The target is a bacterial DUF2442 domain-containing protein.

Target sequence: MLTEGAVINVVGAEYLHNYMLKVSFSDGAARVIDFGAFLSKSFHPQIRRYLDKSKFITFSVENGDLVWGECDLCFPVADLYENNIC

Starting nanobody, numbered sequentially along the chain: QVQLVESGGGLVQAGGSLRLSCVVSGSISNIDRLGWYRQAPGKQRELVAAIISNGETVYVDSVKGRFTISKDNAKKTVYLQMNSLKPEDTADYFCNLRRAGSPSGSVWGQGTQVTVSS

Co-folded model of the target and the binder:
């Protein structure tokens, strides 16, 4: 759980395998997050395209956020921090 | 600071081959991905091939079986061997690396043009 009033940013992300990333945060925490279920359950073609590994691995950290494309796929930092992706 | 310098582009007839090189210089740490993107006129830049830090290679479907990515750690160089080239492979090719825990994220080269004539 995030501390009340804390400002946390994503500072790094590393591809592990499948659809799993190790996401690092500005407070020193890290989380291993599996995006596979979220991607597979979506009915939106613009989200499902990231099941293609050549597209999935193009993620980046932009201004404290984890993003794909121009936020075609992006998540609130709190959701990443608490692993509330599904 | 990290710099990427591409070379090996040029004009080639369909069916031909080229090998692109990307020399990485400067301080290198925590590299998550090293690879190649391309951008054709009027299109968005797309990933072509990459080597992941875990040893996996990833290719876009349109180049599988024709292109091979490799690296030489001693020379700090990544290569893209492009065989059976097609006119649709015509693009500006860019070397790219991404750091795992760095706030900078990605580093890009200036690009090298590949033109495949029919």
């Amino acid at each position: 759980m995030l501390t009340e009033g804390a400002v946390i940013n994503v500072v790094g992300a590393e591809y592990l395998h499948n659809y799993m990333l190790k996401v690092s945060f500005s407070d020193g925490a890290a989380r291993v997050i599996d995006f596979g279920a979220f991607l597979s359950k979506s009915f939106h073609p613009q989200i499902r395209r990231y099941l293609d590994k050549s597209k999935f691995i193009t993620f980046s950290v932009e201004n404290g956020d984890l993003v794909w494309g121009e936020c075609d796929l992006c998540f609130p930092v709190a959701d990443l921090y608490e692993n509330n992706i599904c | 600071q990290v710099q990427l310098v591409e070379s090996g582009g040029g004009l080639v007839q369909a069916g031909g081959s080229l090998r692109l090189s990307c020399v990485v210089s400067g301080s290198i740490s925590n590299i998550d991905r090293l690879g190649w993107y391309r951008q054709a006129p009027g299109k968005q830049r797309e990933l072509v091939a990459a080597i992941i830090s875990n040893g996996e290679t990833v290719y876009v479907d349109s180049v599988k079986g024709r292109f091979t990515i490799s690296k030489d750690n001693a020379k700090k160089t990544v290569y893209l061997q492009m065989n059976s080239l097609k006119p649709e492979d015509t693009a500006d090719y860019f070397c790219n690396l991404r750091r795992a825990g760095s706030p900078s994220g990605s580093v890009w080269g200036q690009g090298t043009q590949v033109t495949v004539s029919s």

All structures and binding changes here are computed, and none has been confirmed by measurement.

## Position 106

Should S106H go into the next round of affinity maturation? No, it is predicted to undermine binding badly.

The binder's S106, in CDR3, has no steady hold on the target, yet with histidine there the complex cannot be modelled reliably. Perhaps there is little room for a ring. The starting nanobody remains the baseline, our best design so far.

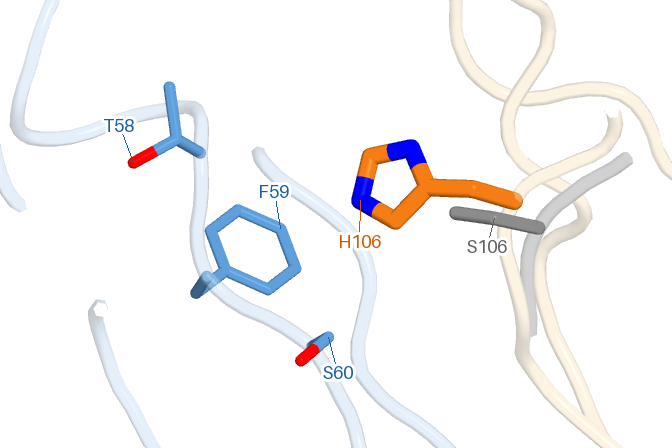
S106H near target T58, F59 and S60, with the old side chain gray, the new one orange and target residues blue. These views use one predicted model apiece and draw its polar contacts as dashes; the text counts only contacts that most of the models share.

## CDR1 and CDR3

How does the design with R33W, S102I and P103W compare with the baseline? It is predicted to bind far more weakly.

R33 in CDR1 donates a hydrogen bond to the backbone of target I57, while S102 and P103 in CDR3 only brush target V11. The new design has no trustworthy binding geometry, so we cannot tell which bulky hydrophobic replacement matters.

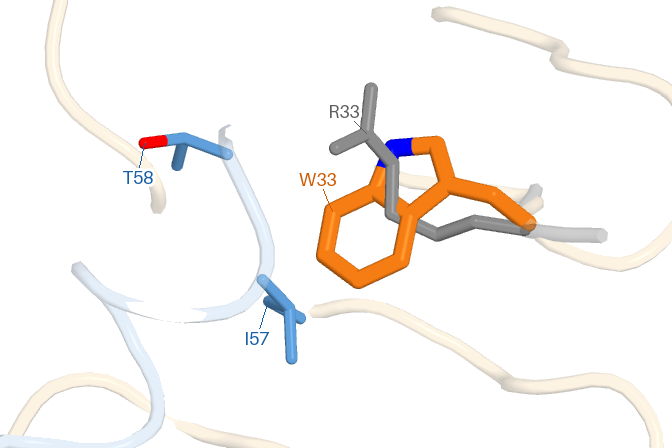
R33W, laid onto the earlier design's pose, near target I57 and T58.

## Proline and glycine

What do E56P and P103G do to binding strength? The predicted strength falls sharply.

E56 in CDR2 grazes target Y15, L16 and H17, and P103 grazes V11. Afterward, the binder's placement is uncertain. Adding one proline and removing another may reshape both loops.

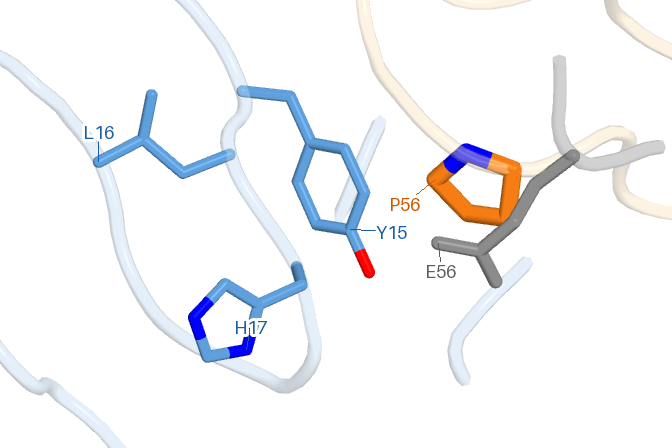
E56P beside target Y15, L16 and H17.

## Positions 101 and 102

Is it true that G101Y with S102K boosts affinity? Yes, predicted affinity goes up, and this becomes the baseline.

Y101 skims target V11 and G12, as the glycine did, and K102 loses the serine's faint touch on V11. Elsewhere, binder S104 settles against target V61, and binder D32 no longer crowds the similarly negative E14. The benefit may come from a repositioned CDR3, though neither replacement can be credited alone.

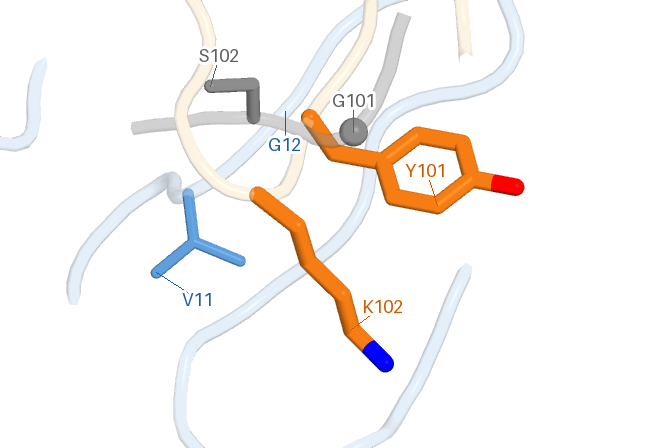
G101Y and S102K near target V11 and G12.

## Positions 32 and 59

Where do D32E and Y59W leave the binder? Far behind the baseline, by prediction.

D32 in CDR1 rests against target E14 and hydrogen-bonds to the Y15 backbone, while Y59 in CDR2 just reaches target S54. With both enlarged, no dependable complex emerges, and the cause stays open.

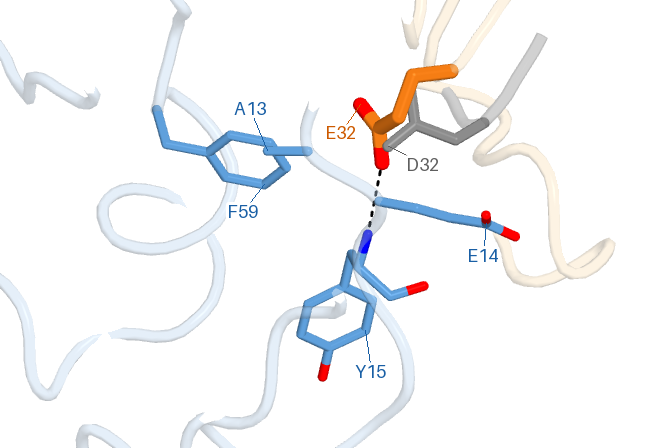
D32E among target A13, E14, Y15 and F59.

## All three loops

Should R33Y, N54D and Y101N be carried forward? No, together they are predicted to damage binding severely.

Binder R33 and N54 hydrogen-bond to the backbone at target I57 and L16, and Y101 lightly meets V11 and G12. Aspartate lacks asparagine's donor group and tyrosine lacks arginine's charge, but the new model is too uncertain to show what is lost.

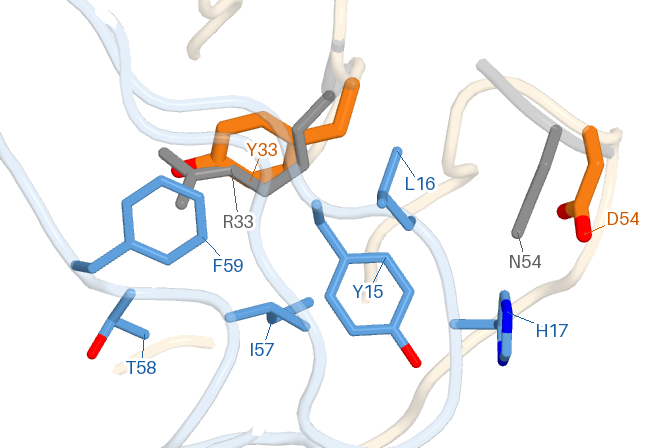
R33Y and N54D with target Y15, L16, H17, I57, T58 and F59.

## Position 104

How does the S104G design bind compared with the baseline? Much more weakly, the prediction says.

The serine leans on target V61, whereas glycine makes no lasting contact. Binder R33 also stops nestling against I57, and D32 again approaches E14's negative charge. Glycine's flexibility may unsettle CDR3.

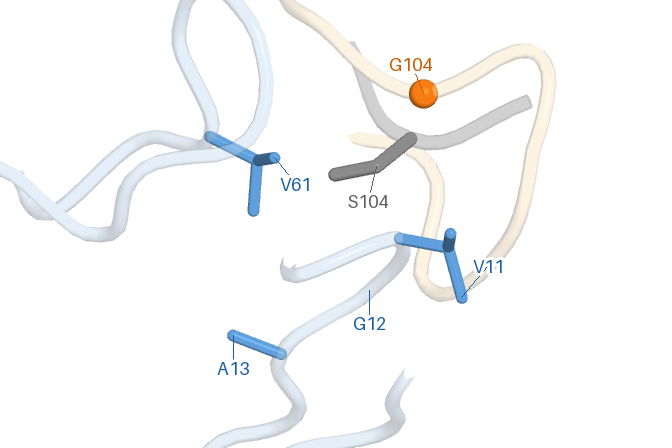
S104G near target V11, G12, A13 and V61.

## Position 98

What is the impact of R98N? Predicted binding strength increases, giving a new baseline.

R98 in CDR3 hydrogen-bonds to the backbone of target I57 and F59 and lies against F59, while asparagine only grazes F59 and S60. However, binder R33 picks up the F59 backbone bond, and D32 gains contact with Y15, despite nearing E14 again. Two arginines may have been competing for one stretch of backbone.

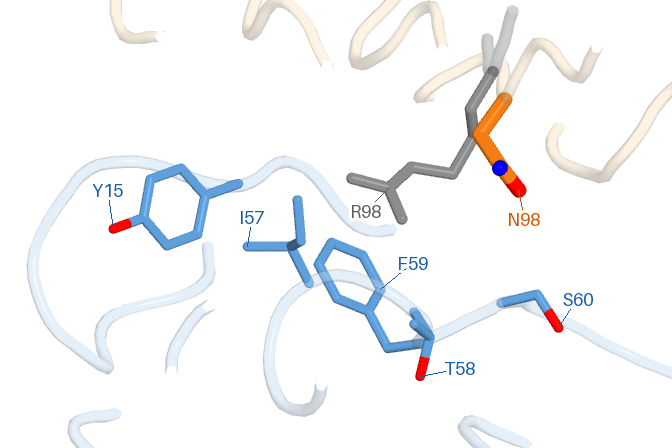
R98N with target Y15, I57, T58, F59 and S60.

## CDR1 and CDR2

Do D32N, R33S and I52L together raise affinity? No, predicted affinity stays about level, and the baseline stands.

Neutral N32 removes the charge conflict with target E14, adds a hydrogen bond to the A13 backbone and reaches F59. S33 gives up arginine's grip on I57 and F59, while L52 keeps isoleucine's contacts with Y15 and I57. Binder E56 gains a salt bridge to K53, and N54 loses its L16 bond. Gains and losses plausibly cancel.

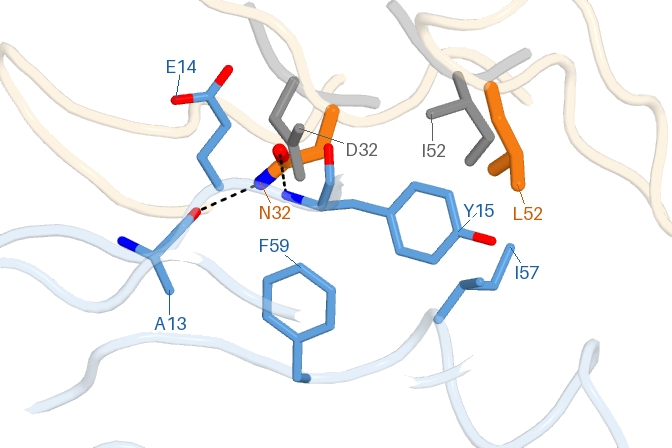
D32N and I52L with target A13, E14, Y15, I57 and F59.

## Positions 58 and 100

Where does the design with V58I and A100F stand? It is predicted to fall behind the baseline.

Binder I58, like valine, sits against target K53, S54 and I57. F100 keeps alanine's backbone hydrogen bond with A13 and its contact with E14. The added bulk finds no new partners, and the contacts do not explain the decline.

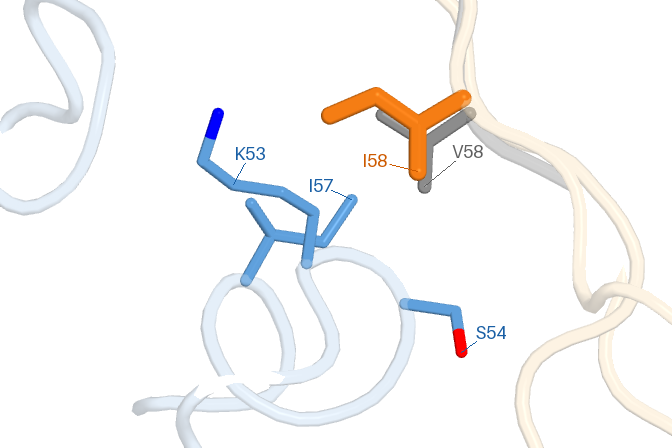
V58I against target K53, S54 and I57.

## Position 56

Is E56Y worth keeping? No, it is predicted to weaken binding.

The binder's glutamate lies loosely near target Y15 and K53, and tyrosine holds on to neither. Losing a negative charge near that lysine may be the cost.

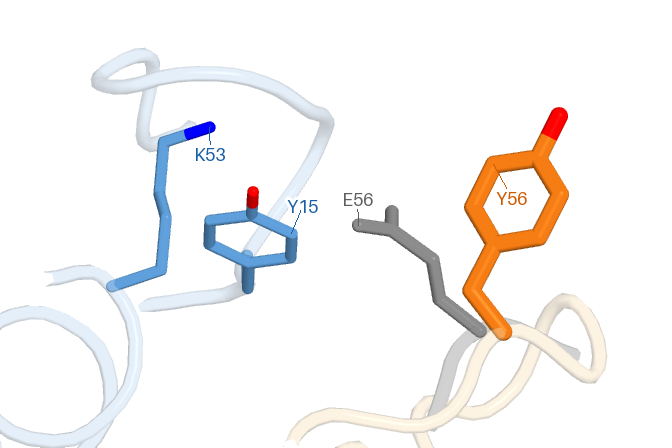
E56Y near target Y15 and K53.

## Positions 52 and 101

How does the binder fare with I52A and Y101W? It is predicted to bind about as well as the baseline, which stays.

A52 keeps target Y15 but loses I57, as does binder V58. Binder A50 moves against I57 instead, and E56 hydrogen-bonds to Y15, so neighbors may compensate. W101 remains peripheral, brushing E14 as well as V11 and G12.

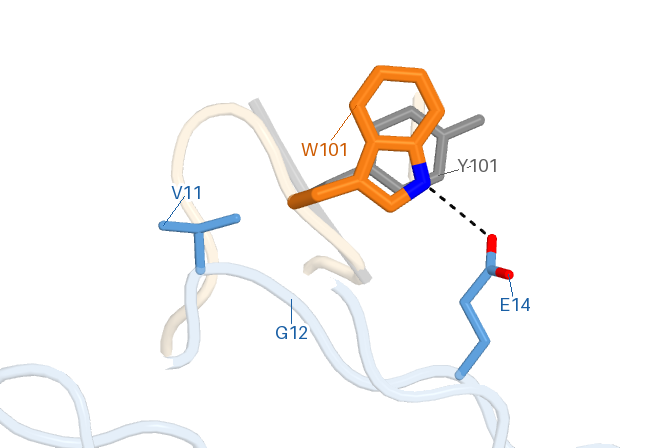
Y101W near target V11, G12 and E14.

## Positions 32, 54 and 104

What effect do D32E, N54K and S104G have? Predicted binding strength drops steeply.

E32 keeps the backbone bond to target Y15 but trades its close fit against that residue for F59. K54 loses asparagine's bond to L16, and G104 lets go of V61. S104G was already harmful alone, so it may account for much of this.

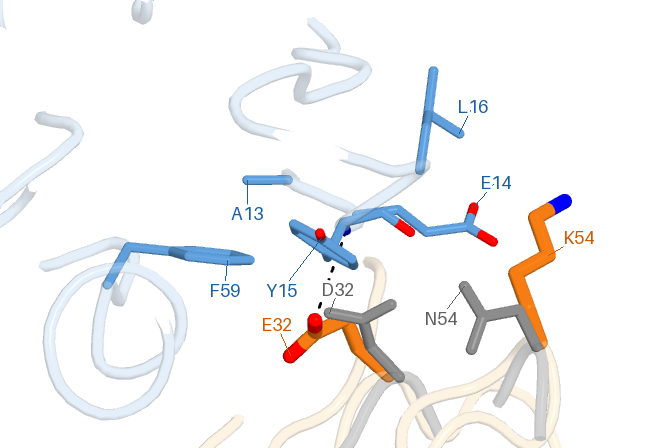
D32E and N54K with target A13, E14, Y15, L16 and F59.

## Positions 31, 32 and 104

True or false: I31V, D32N and S104K boost affinity? True in the prediction, and all three enter the baseline.

Binder position 31 has no steady target contact before or after. N32 again relieves the repulsion with target E14, bonds to the backbone of both A13 and Y15, and reaches F59, this time with R33 intact. K104 only skims V61 and E62, so serine's snug contact appears dispensable. Binder N98 gains a hydrogen bond to S60, while N54 loses its bond to L16. D32N is the likeliest contributor, but it is never tested alone.

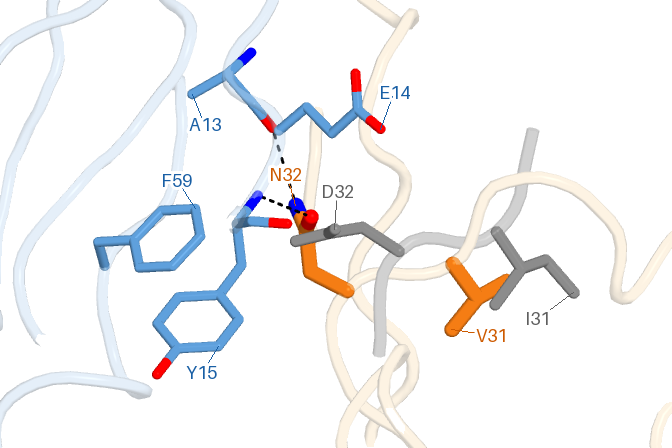
D32N and I31V with target A13, E14, Y15 and F59.

## Positions 100 and 103

Where do A100I and P103R put the binder? Behind the baseline in predicted binding.

I100 preserves alanine's contacts with target A13 and E14. R103 turns proline's glancing touches into firmer contact with N9 and V11, plus a backbone bond with N63. But binder N32 loosens against E14 and Y15, and Y101 loses the hydrogen bond it makes to E14 in the baseline. These may matter more than the gains.

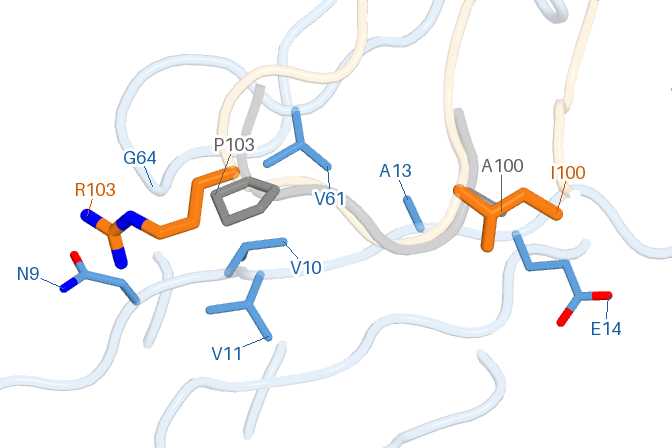
P103R and A100I with target N9, V10, V11, A13, E14, V61 and G64.

## Positions 101 and 105

Should Y101I and G105M go forward? No, the predicted loss of binding is large.

Isoleucine cannot replace tyrosine's hydrogen bond to target E14 and only grazes V11, G12 and S24. M105 presses against G12 and V61 but lacks glycine's backbone bond with V61. Binder N98 and S106 both lose hydrogen bonds to S60, suggesting that CDR3 shifts off this strand.

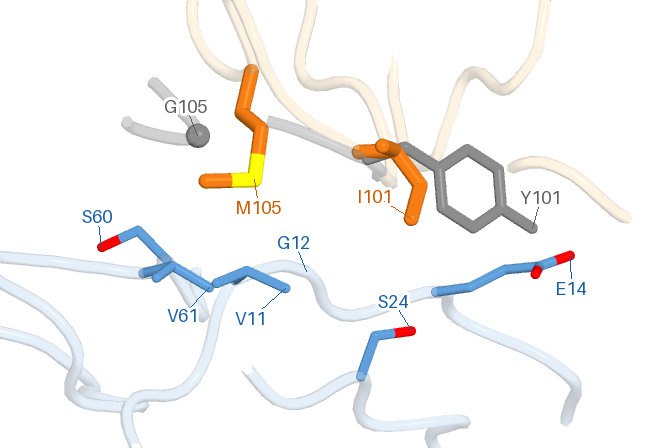
G105M and Y101I with target V11, G12, E14, S24, S60 and V61.

## Positions 103 and 106

How does the design with P103I and S106F compare? It is predicted to bind far more weakly than the baseline.

P103 touches the target only lightly, but S106 now hydrogen-bonds to target S60 and, through its backbone, to S60 and E62. The new design yields no reliable complex. As with S106H, a ring may not fit here, though P103I could contribute.

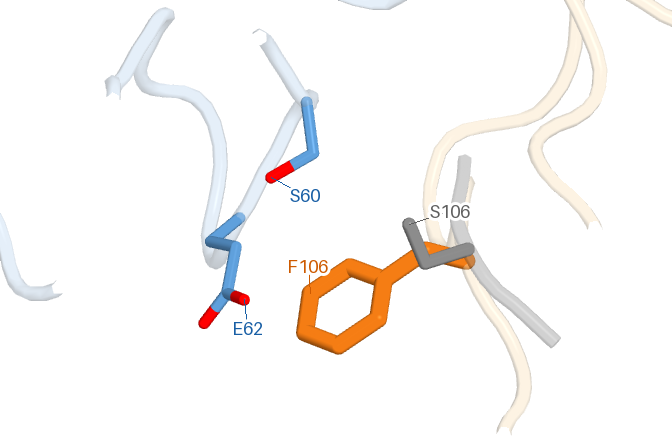
S106F beside target S60 and E62.

## What this target wants

The best design carries I31V, D32N, R98N, G101Y, S102K and S104K. It has a confidently modelled interface and is predicted to bind far better than the start.

Its sequence: QVQLVESGGGLVQAGGSLRLSCVVSGSISNVNRLGWYRQAPGKQRELVAAIISNGETVYVDSVKGRFTISKDNAKKTVYLQMNSLKPEDTADYFCNLNRAYKPKGSVWGQGTQVTVSS

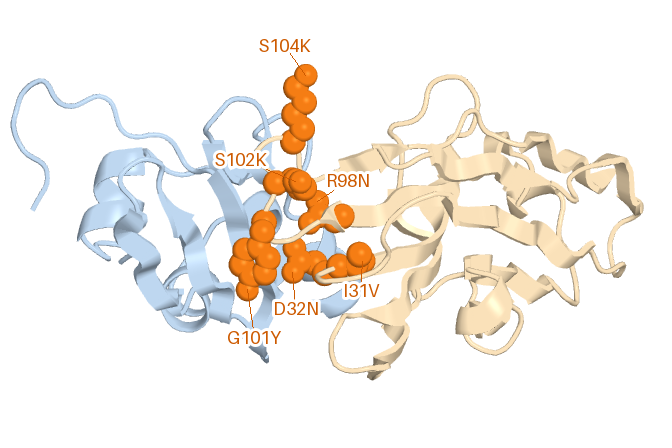
The whole final complex, with the target pale blue, the binder pale orange and changed side chains as orange spheres.

The predictions favor a binder that hydrogen-bonds to the target's exposed backbone. Neutral N32 serves target A13 and Y15 without repelling E14, and R33 serves I57 and F59. In CDR3, they favor asparagine over arginine at 98, tyrosine at 101 to reach E14, and small residues at 100, 105 and 106, whose backbones pair with the target's strands.

Binder Y37, L47, I52 and V58 supply hydrophobic contact across target Y15 and the helical K53, S54, I57 and T58, while acidic E56 pairs with K53.

The predictions argue against glycine at 104, tyrosine at 56 and rings at 106. Glutamate at 32, extra bulk at 100 or 105 and replacing P103 also look unfavorable, although those changes only appear in combinations.